# Refining a minibinder against DNA polymerase III subunit chi

The target is the chi subunit of DNA polymerase III from Gammaproteobacteria: MPAEAQAAQARHWFYLVPGADDERRFHTAAKLAEKAWRQGHRICICCNDEAQAQRMDDVLWSFRPDAFIPHRILADNGMTCIEPVGIQWVDPSPADWQTVIVLGAWLPGSADQFERLALIANDDPTVLQQARKQYRQLEALGITPKVHDTRKTQSR

The starting binder has 89 residues: LLRLLRRLYRDLVKRKISFEEFLRRAEEHGLEYRPVPLENVDFGEIDDDDEDEVERTNVHMMLTMAPPGVTEEEVRRVIREEREEEAAQ

Predicted structure:
């Protein structure tokens, strides 16, 4: 791990997006995965369960109608994933993934060990409460995530 | 060879073939997946969707599969020529 990672860029991010449904939250996850993939990362998108993973998979298939980001739902522990983006509902291993995007209700156990990690919340009170808890869990590890509030940049 | 790769990628985008099948067919023509070197990811701002983001993703996919020595400019040219051919017909 580069000793200067904190000096160059924040490793942990907290994104706030508008809306109370999953549309913009999942779209943001897809955009972050795309950005990280173009920079050589392998990305795990962490979901609550198979149903959330399926919805995220649908978004990845459709958010770029004229492009494709290789991705796969990882239903079993230990599945080999040749695709640069994996969608799962178990904790990712830092050995397999450089970037983690958290959509689910809990913070992965190795959250301080990934090159990049993003929490994504919106106006849904349950999602926001869960993301704030995850934020506090990172603070307990000595990490202050960088906050990016897109609701302020989207004036009416 | 880049035109062949582009055609296979379009089939992948249109869901006519899986990613595994895309890789297998590319390998039959001597093309292999080569991940780009890792860089520091700058998450920062999340830009609005635009055609530049689509093109960046398409260029990236082509570069990961292209033979060694192929430049980003060559890939962009192939994509542009294909679009111009489609627009002309």
């Amino acid at each position: 791990m580069p000793a200067e990672a904190q000096a160059a860029q924040a490793r942990h991010w907290f994104y706030l997006v508008p809306g109370a449904d999953d549309e913009r939250r999942f779209h943001t996850a897809a955009k972050l995965a795309e950005k990280a993939w173009r920079q050589g990362h392998r990305i795990c998108i962490c979901c609550n369960d198979e149903a959330q993973a399926q919805r995220m998979d649908d978004v990845l298939w459709s958010f770029r109608p004229d492009a494709f980001i290789p991705h796969r739902i990882l239903a079993d522990n230990g599945m080999t994933c040749i695709e640069p983006v994996g969608i799962q509902w178990v904790d990712p291993s830092p050995a397999d993934w450089q970037t983690v995007i958290v959509l689910g209700a809990w913070l992965p156990g190795s959250a301080d060990q990934f090159e990049r990690l993003a929490l994504i919340a919106n106006d849904d009170p349950t999602v926001l409460q869960q993301a704030r808890k995850q934020y506090r869990q990172l603070e307990a590890l000595g990490i202050t995530p960088k906050v990016h509030d897109t609701r302020k940049t989207q004036s009416r | 060879l880049l035109r062949l790769l582009r055609r296979l990628y379009r089939d992948l985008v249109k869901r006519k073939i899986s990613f595994e099948e895309f890789l297998r067919r590319a390998e039959e023509h001597g093309l292999e997946y080569r991940p780009v070197p890792l860089e520091n990811v700058d998450f920062g701002e999340i830009d609005d969707d635009d055609e530049d983001e689509v093109e960046r993703t398409n260029v990236h996919m082509m570069l990961t599969m292209a033979p060694p020595g192929v430049t980003e400019e060559e890939v962009r040219r192939v994509i542009r020529e294909e679009r111009e051919e489609e627009a002309a017909q």

Below, target residues are labeled "chi"; all others belong to the binder. The binder's first two helices meet a patch around chi F68 and P70. Its long loop places F43 in a pocket lined by chi W13, L32, T99, R116 and A118. The loop's end and helix 3 face a charged surface that includes chi K31, E34, K35, R38 and R64.

All structures, and all verdicts on binding, are computed rather than measured. Each step mutates the best design so far, the incumbent, and is carried forward only if it outranks it.

## Step 1: V41A, T57E, M61R

Together, V41A, T57E and M61R rank far lower than the start. Originally, V41 rests against chi A36, Q39 and H41, T57 hydrogen-bonds to chi E34 and R38, and M61 covers chi W37 and P70. The mutant cannot be placed reliably, so one can only infer that an acid near chi E34, a charge on a nonpolar patch or reduced loop packing is costly.

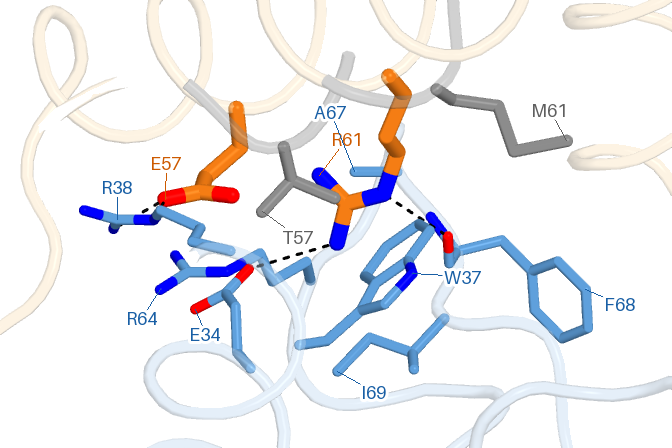
T57E and M61R near chi E34, W37 and R38, with old side chains gray, new ones orange and target residues blue. Dashes in these pictures mark polar contacts in a single prediction; the text counts only contacts that most of the models share.

## Step 2: P35R, F43W, R56L

P35R, F43W and R56L raise predicted affinity, giving a new incumbent. Tryptophan occupies the pocket and hydrogen-bonds to the backbone of chi L32, which a phenylalanine ring cannot do. In the loop, R35 bonds to chi Q98 and the chi G40 backbone, where proline had no lasting contact. In helix 3, L56 still lies against chi R38 but removes a like-charge pairing. Any of these may contribute.

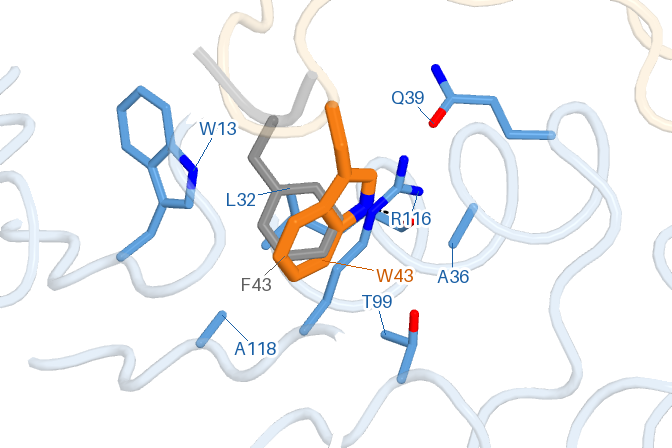
F43W among chi W13, L32, T99 and R116.

## Step 3: V13L, W43F, H60N

The calculation strongly disfavors V13L, W43F and H60N. L13, in helix 1, extends to chi F68, but F43 gives up the bond to chi L32, and N60, in helix 3, loses histidine's packing and hydrogen bond with chi W37. These losses probably outweigh the gain.

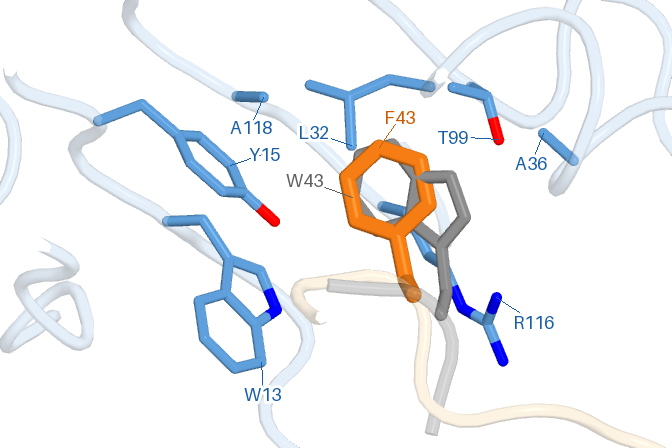
W43F beside chi W13, Y15 and L32.

## Step 4: L12Y, R15Y

With L12Y and R15Y, the design ranks lower. Y12, in helix 1, retains chi F68 and reaches chi P70, whereas Y15 abandons arginine's packing against chi W61 and its bond to that residue's backbone. K16 takes up the packing, apparently without compensating.

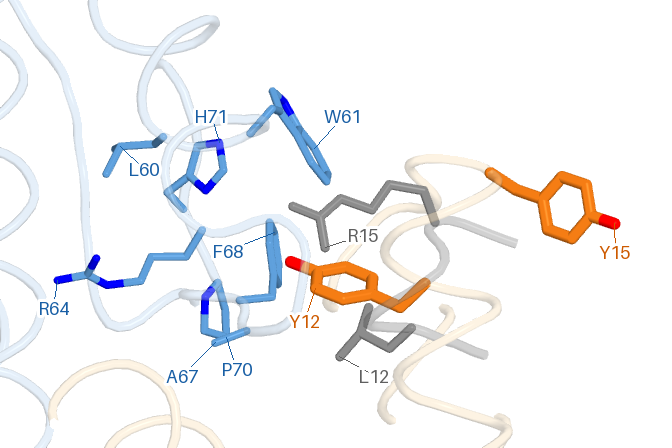
L12Y and R15Y near chi W61, F68 and P70.

## Step 5: L12A, L38A, H60R

Predicted affinity is much lower with L12A, L38A and H60R. A12 offers chi F68 less nonpolar surface, A38 loses the loop's backbone pairing with chi R38, and R60 bonds to the backbone of chi R38 instead of chi W37. The Y33 bond to chi W37 also disappears, suggesting a wider disturbance.

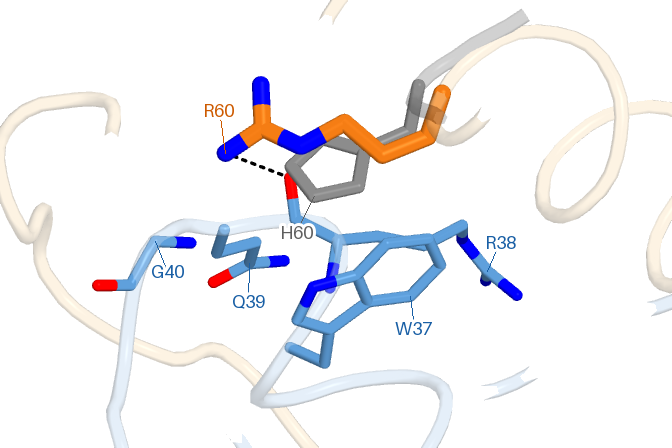
H60R beside chi W37 and R38.

## Step 6: F19W, R35P, H60N

F19W, R35P and H60N are predicted to impair binding. W19, in helix 2, trades chi I82 for chi F68 and hydrogen-bonds to chi E83. However, proline removes the R35 hydrogen bonds, and N60 again releases chi W37, which could mask any benefit from the larger ring.

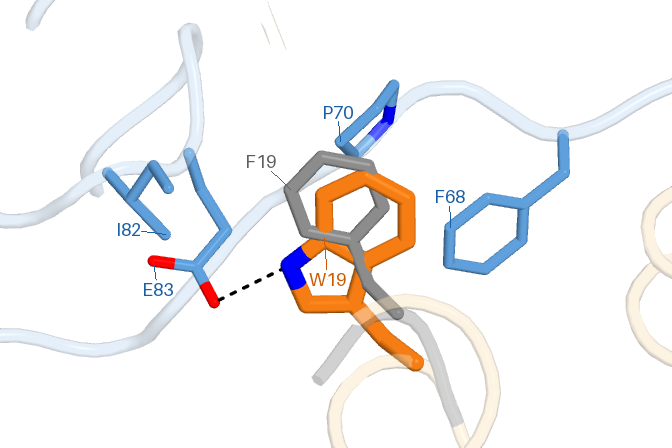
F19W among chi F68, P70, I82 and E83.

## Step 7: R35H, G44Q, V54Y

The combination R35H, G44Q and V54Y ranks far lower. H35 lacks arginine's hydrogen bonds, and Y54, in helix 3, shifts from chi D66 toward chi P65. The backbone at position 44 switches from chi Y15 to chi H148, while W43 loses its bond to chi L32. A side chain next to the tryptophan may unseat it.

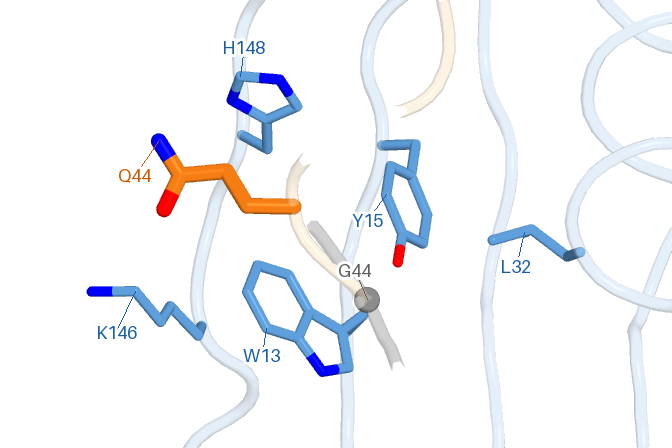
G44Q near chi W13, Y15 and H148.

## Step 8: L12E, P37R, L38R

L12E, P37R and L38R are disfavored. R37 gains a salt bridge to chi E115, but the backbone pairing at position 38 moves from chi R38 to chi Q39, and nearby loop bonds are lost. E12 also sets a charge against chi F68, probably a poorer partner than leucine for an aromatic ring.

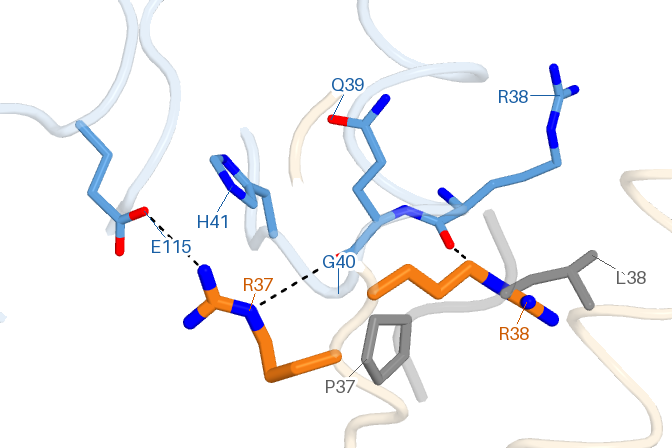
P37R and L38R near chi R38, Q39 and E115, with the old binder overlaid on the new pose.

## Step 9: L12G, V36T, E39L

Predicted affinity falls sharply with L12G, V36T and E39L. Loop positions 36 and 39 lose contacts that were only marginal. Glycine at position 12 gives up chi F68 and tends to destabilize helices, making it a plausible, though unisolated, cause.

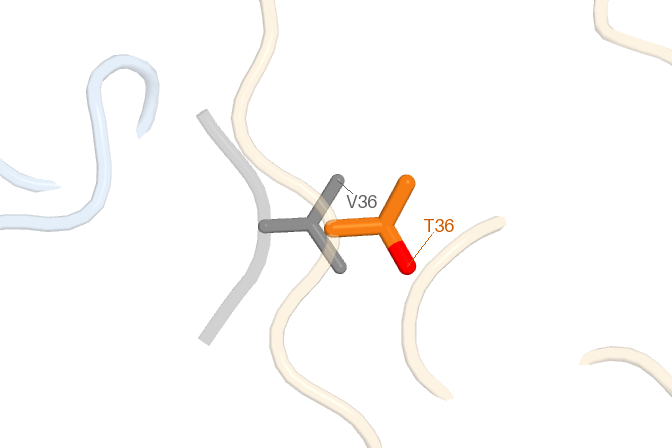
V36T, with no target residue close enough to draw.

## Step 10: G44D, D47V, D50S

G44D, D47V and D50S rank below the incumbent. V47 preserves a backbone bond to chi K31 and D44 pairs with chi K146, but S50 forfeits the salt bridges from helix 3 to chi K31 and R64. As in step 7, replacing G44 coincides with W43 losing its bond to chi L32, suggesting that the loop needs glycine's conformational freedom.

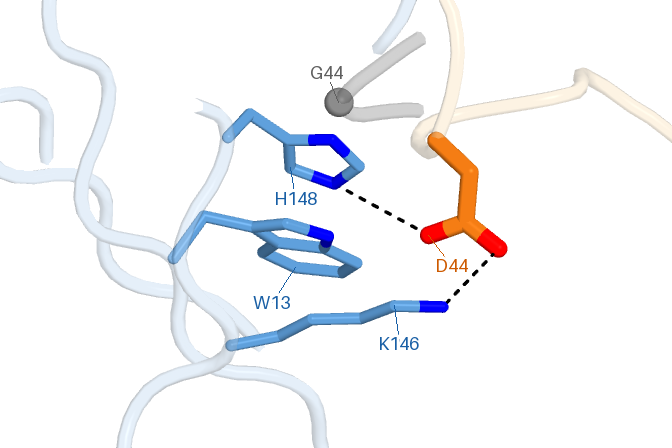
G44D near chi W13, K146 and H148, with the old binder overlaid on the new pose.

## Step 11: V13E, R35P, M61F

The calculation disfavors V13E, R35P and M61F. Valine lay against chi D66 and A67; glutamate brings a like charge near that aspartate. Repulsion and the loss of the R35 hydrogen bonds plausibly outweigh the contact F61 adds with chi P70.

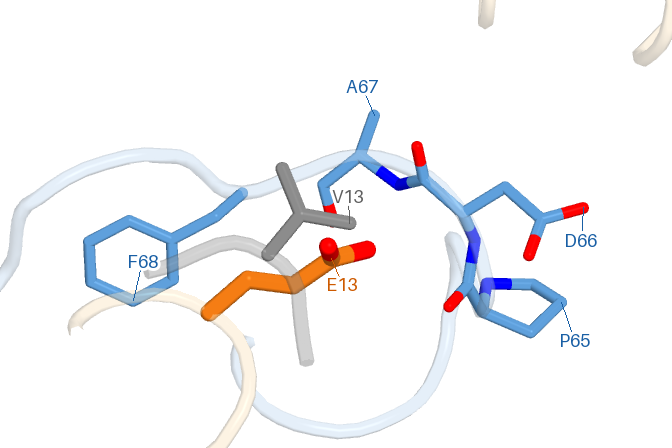
V13E beside chi D66, A67 and F68.

## Step 12: F19M, E39I, V41I

F19M, E39I and V41I are predicted to impair binding severely. M19 loses chi I82, I39 only grazes chi Q39, and I41 keeps its backbone bond to chi Q39 but not to chi Q9. Neighboring L38 and D42 lose backbone bonds too, so the branched isoleucines may distort the loop.

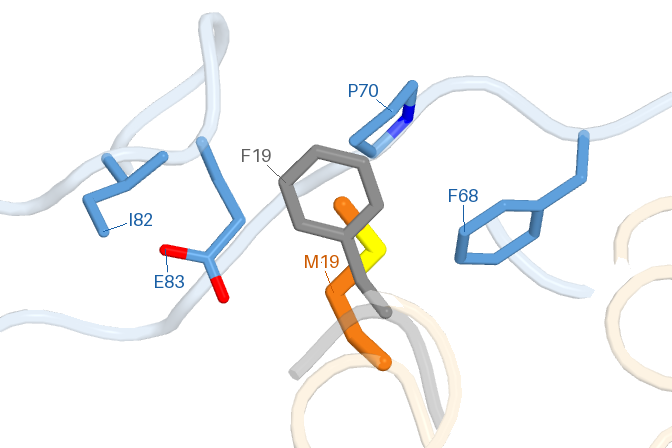
F19M near chi P70, I82 and E83.

## Step 13: E39P, V41D

The pair E39P and V41D ranks lower. P39 makes no lasting contact, and D41 bonds to chi Q39 through its side chain instead of its backbone. L38 again loses its pairing with chi R38, which suggests that loop shape matters here.

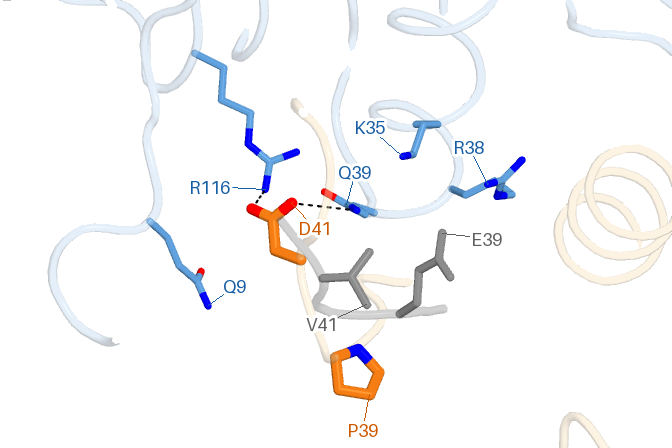
E39P and V41D near chi Q9, R38 and Q39.

## Step 14: P37A, E53Q

The calculation favors P37A and E53Q, and both enter the incumbent. In helix 3, E53 formed a salt bridge with chi R38 but sat near chi E34; neutral glutamine hydrogen-bonds to the arginine, presumably without that repulsion. A37 settles against chi Q39, and V36 gains backbone pairing with chi G40, perhaps because removing proline frees the loop.

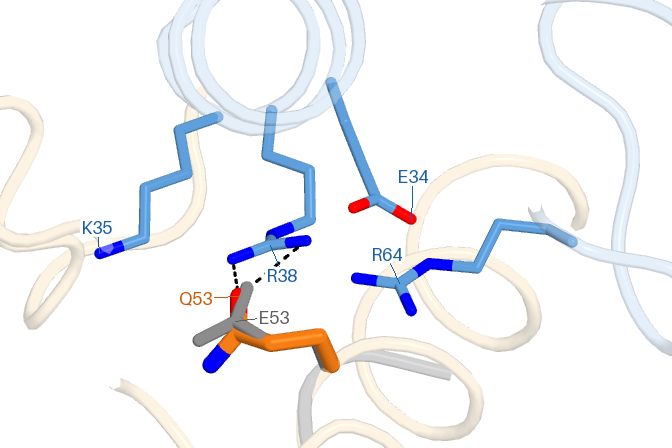
E53Q near chi E34 and R38.

## Step 15: R6F, D47E, D52A

R6F, D47E and D52A rank higher and are carried forward. In the loop, D47 had no stable partner after step 14. The longer glutamate forms a salt bridge with chi K35, while its backbone bonds to chi K31. Helical positions 6 and 52 make no persistent target contact before or after, so contacts cannot explain any part they play.

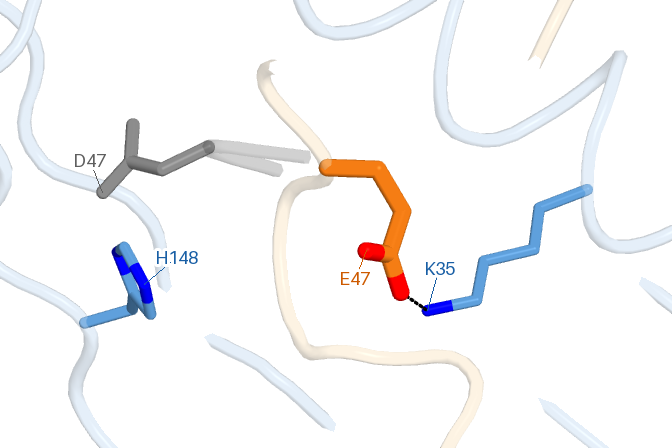
D47E near chi K35 and H148.

## Step 16: L38F, E47T, Q53G

With L38F, E47T and Q53G, predicted affinity is far lower. F38 maintains the backbone pairing, but T47 loses chi K31 and K35, and G53 loses the hydrogen bond to chi R38. The binder's hold on this basic surface probably suffers, and glycine may also loosen helix 3.

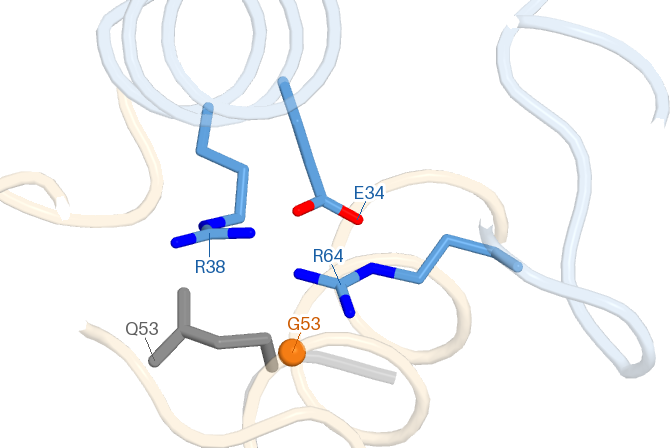
Q53G near chi E34, R38 and R64.

## Step 17: V13F, Y33I, T57Y

V13F, Y33I and T57Y are strongly disfavored. F13 and Y57 spread over more of the surface around chi F68, and Y57 bonds to the target backbone there. Yet threonine's bonds to chi E34 and R38 vanish, as does the bond from loop residue Y33 to chi W37. Added bulk apparently cannot replace those polar contacts.

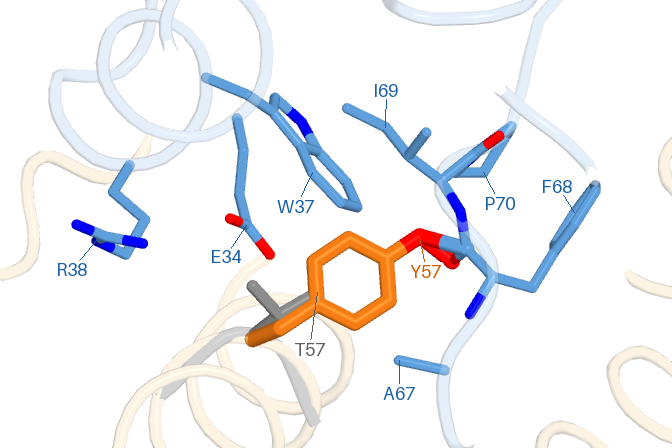
T57Y among chi E34, W37, R38, F68 and I69.

## What the target wants

The best design, from step 15, ranks far above the start and carries R6F, P35R, P37A, F43W, D47E, D52A, E53Q and R56L.

Its sequence is: LLRLLFRLYRDLVKRKISFEEFLRRAEEHGLEYRRVALENVDWGEIEDDDEAQVELTNVHMMLTMAPPGVTEEEVRRVIREEREEEAAQ

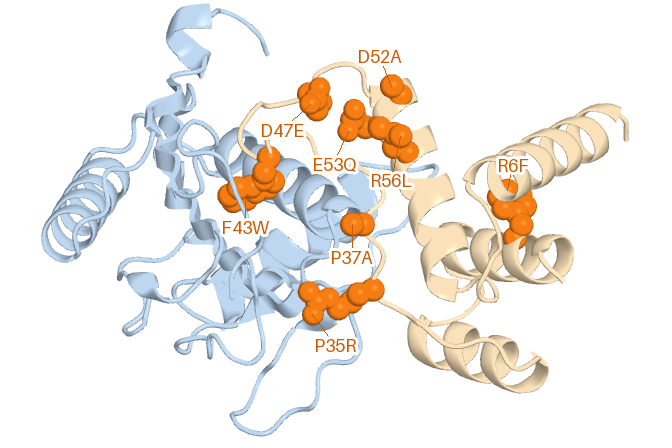
The final complex, with the target pale blue, the binder pale orange and side chains that differ from the start as orange spheres.

Because mutations came in groups, preferences at single positions remain inferences. In the pocket, the predictions favor tryptophan at binder position 43, combining bulk with a hydrogen-bond donor, followed by glycine. They favor Y33 and R35 as hydrogen-bond partners, and a loop whose backbone at positions 36, 38 and 41 bonds to chi R38 through G40.

Around chi F68 and P70, they favor nonpolar L12, V13 and M61 alongside aromatic Y9 and F19, with R15 against chi W61 and H60 against chi W37. Acids at positions 47 and 50 suit chi K31, K35 and R64. Where chi E34 and R38 present opposite charges together, neutral Q53, L56 and T57 are preferred.

The predictions argue against acids at positions 12 and 13, glycine in the contacting helices, side chains at position 44, and mutations that add contacts at the expense of the loop's backbone hydrogen bonds.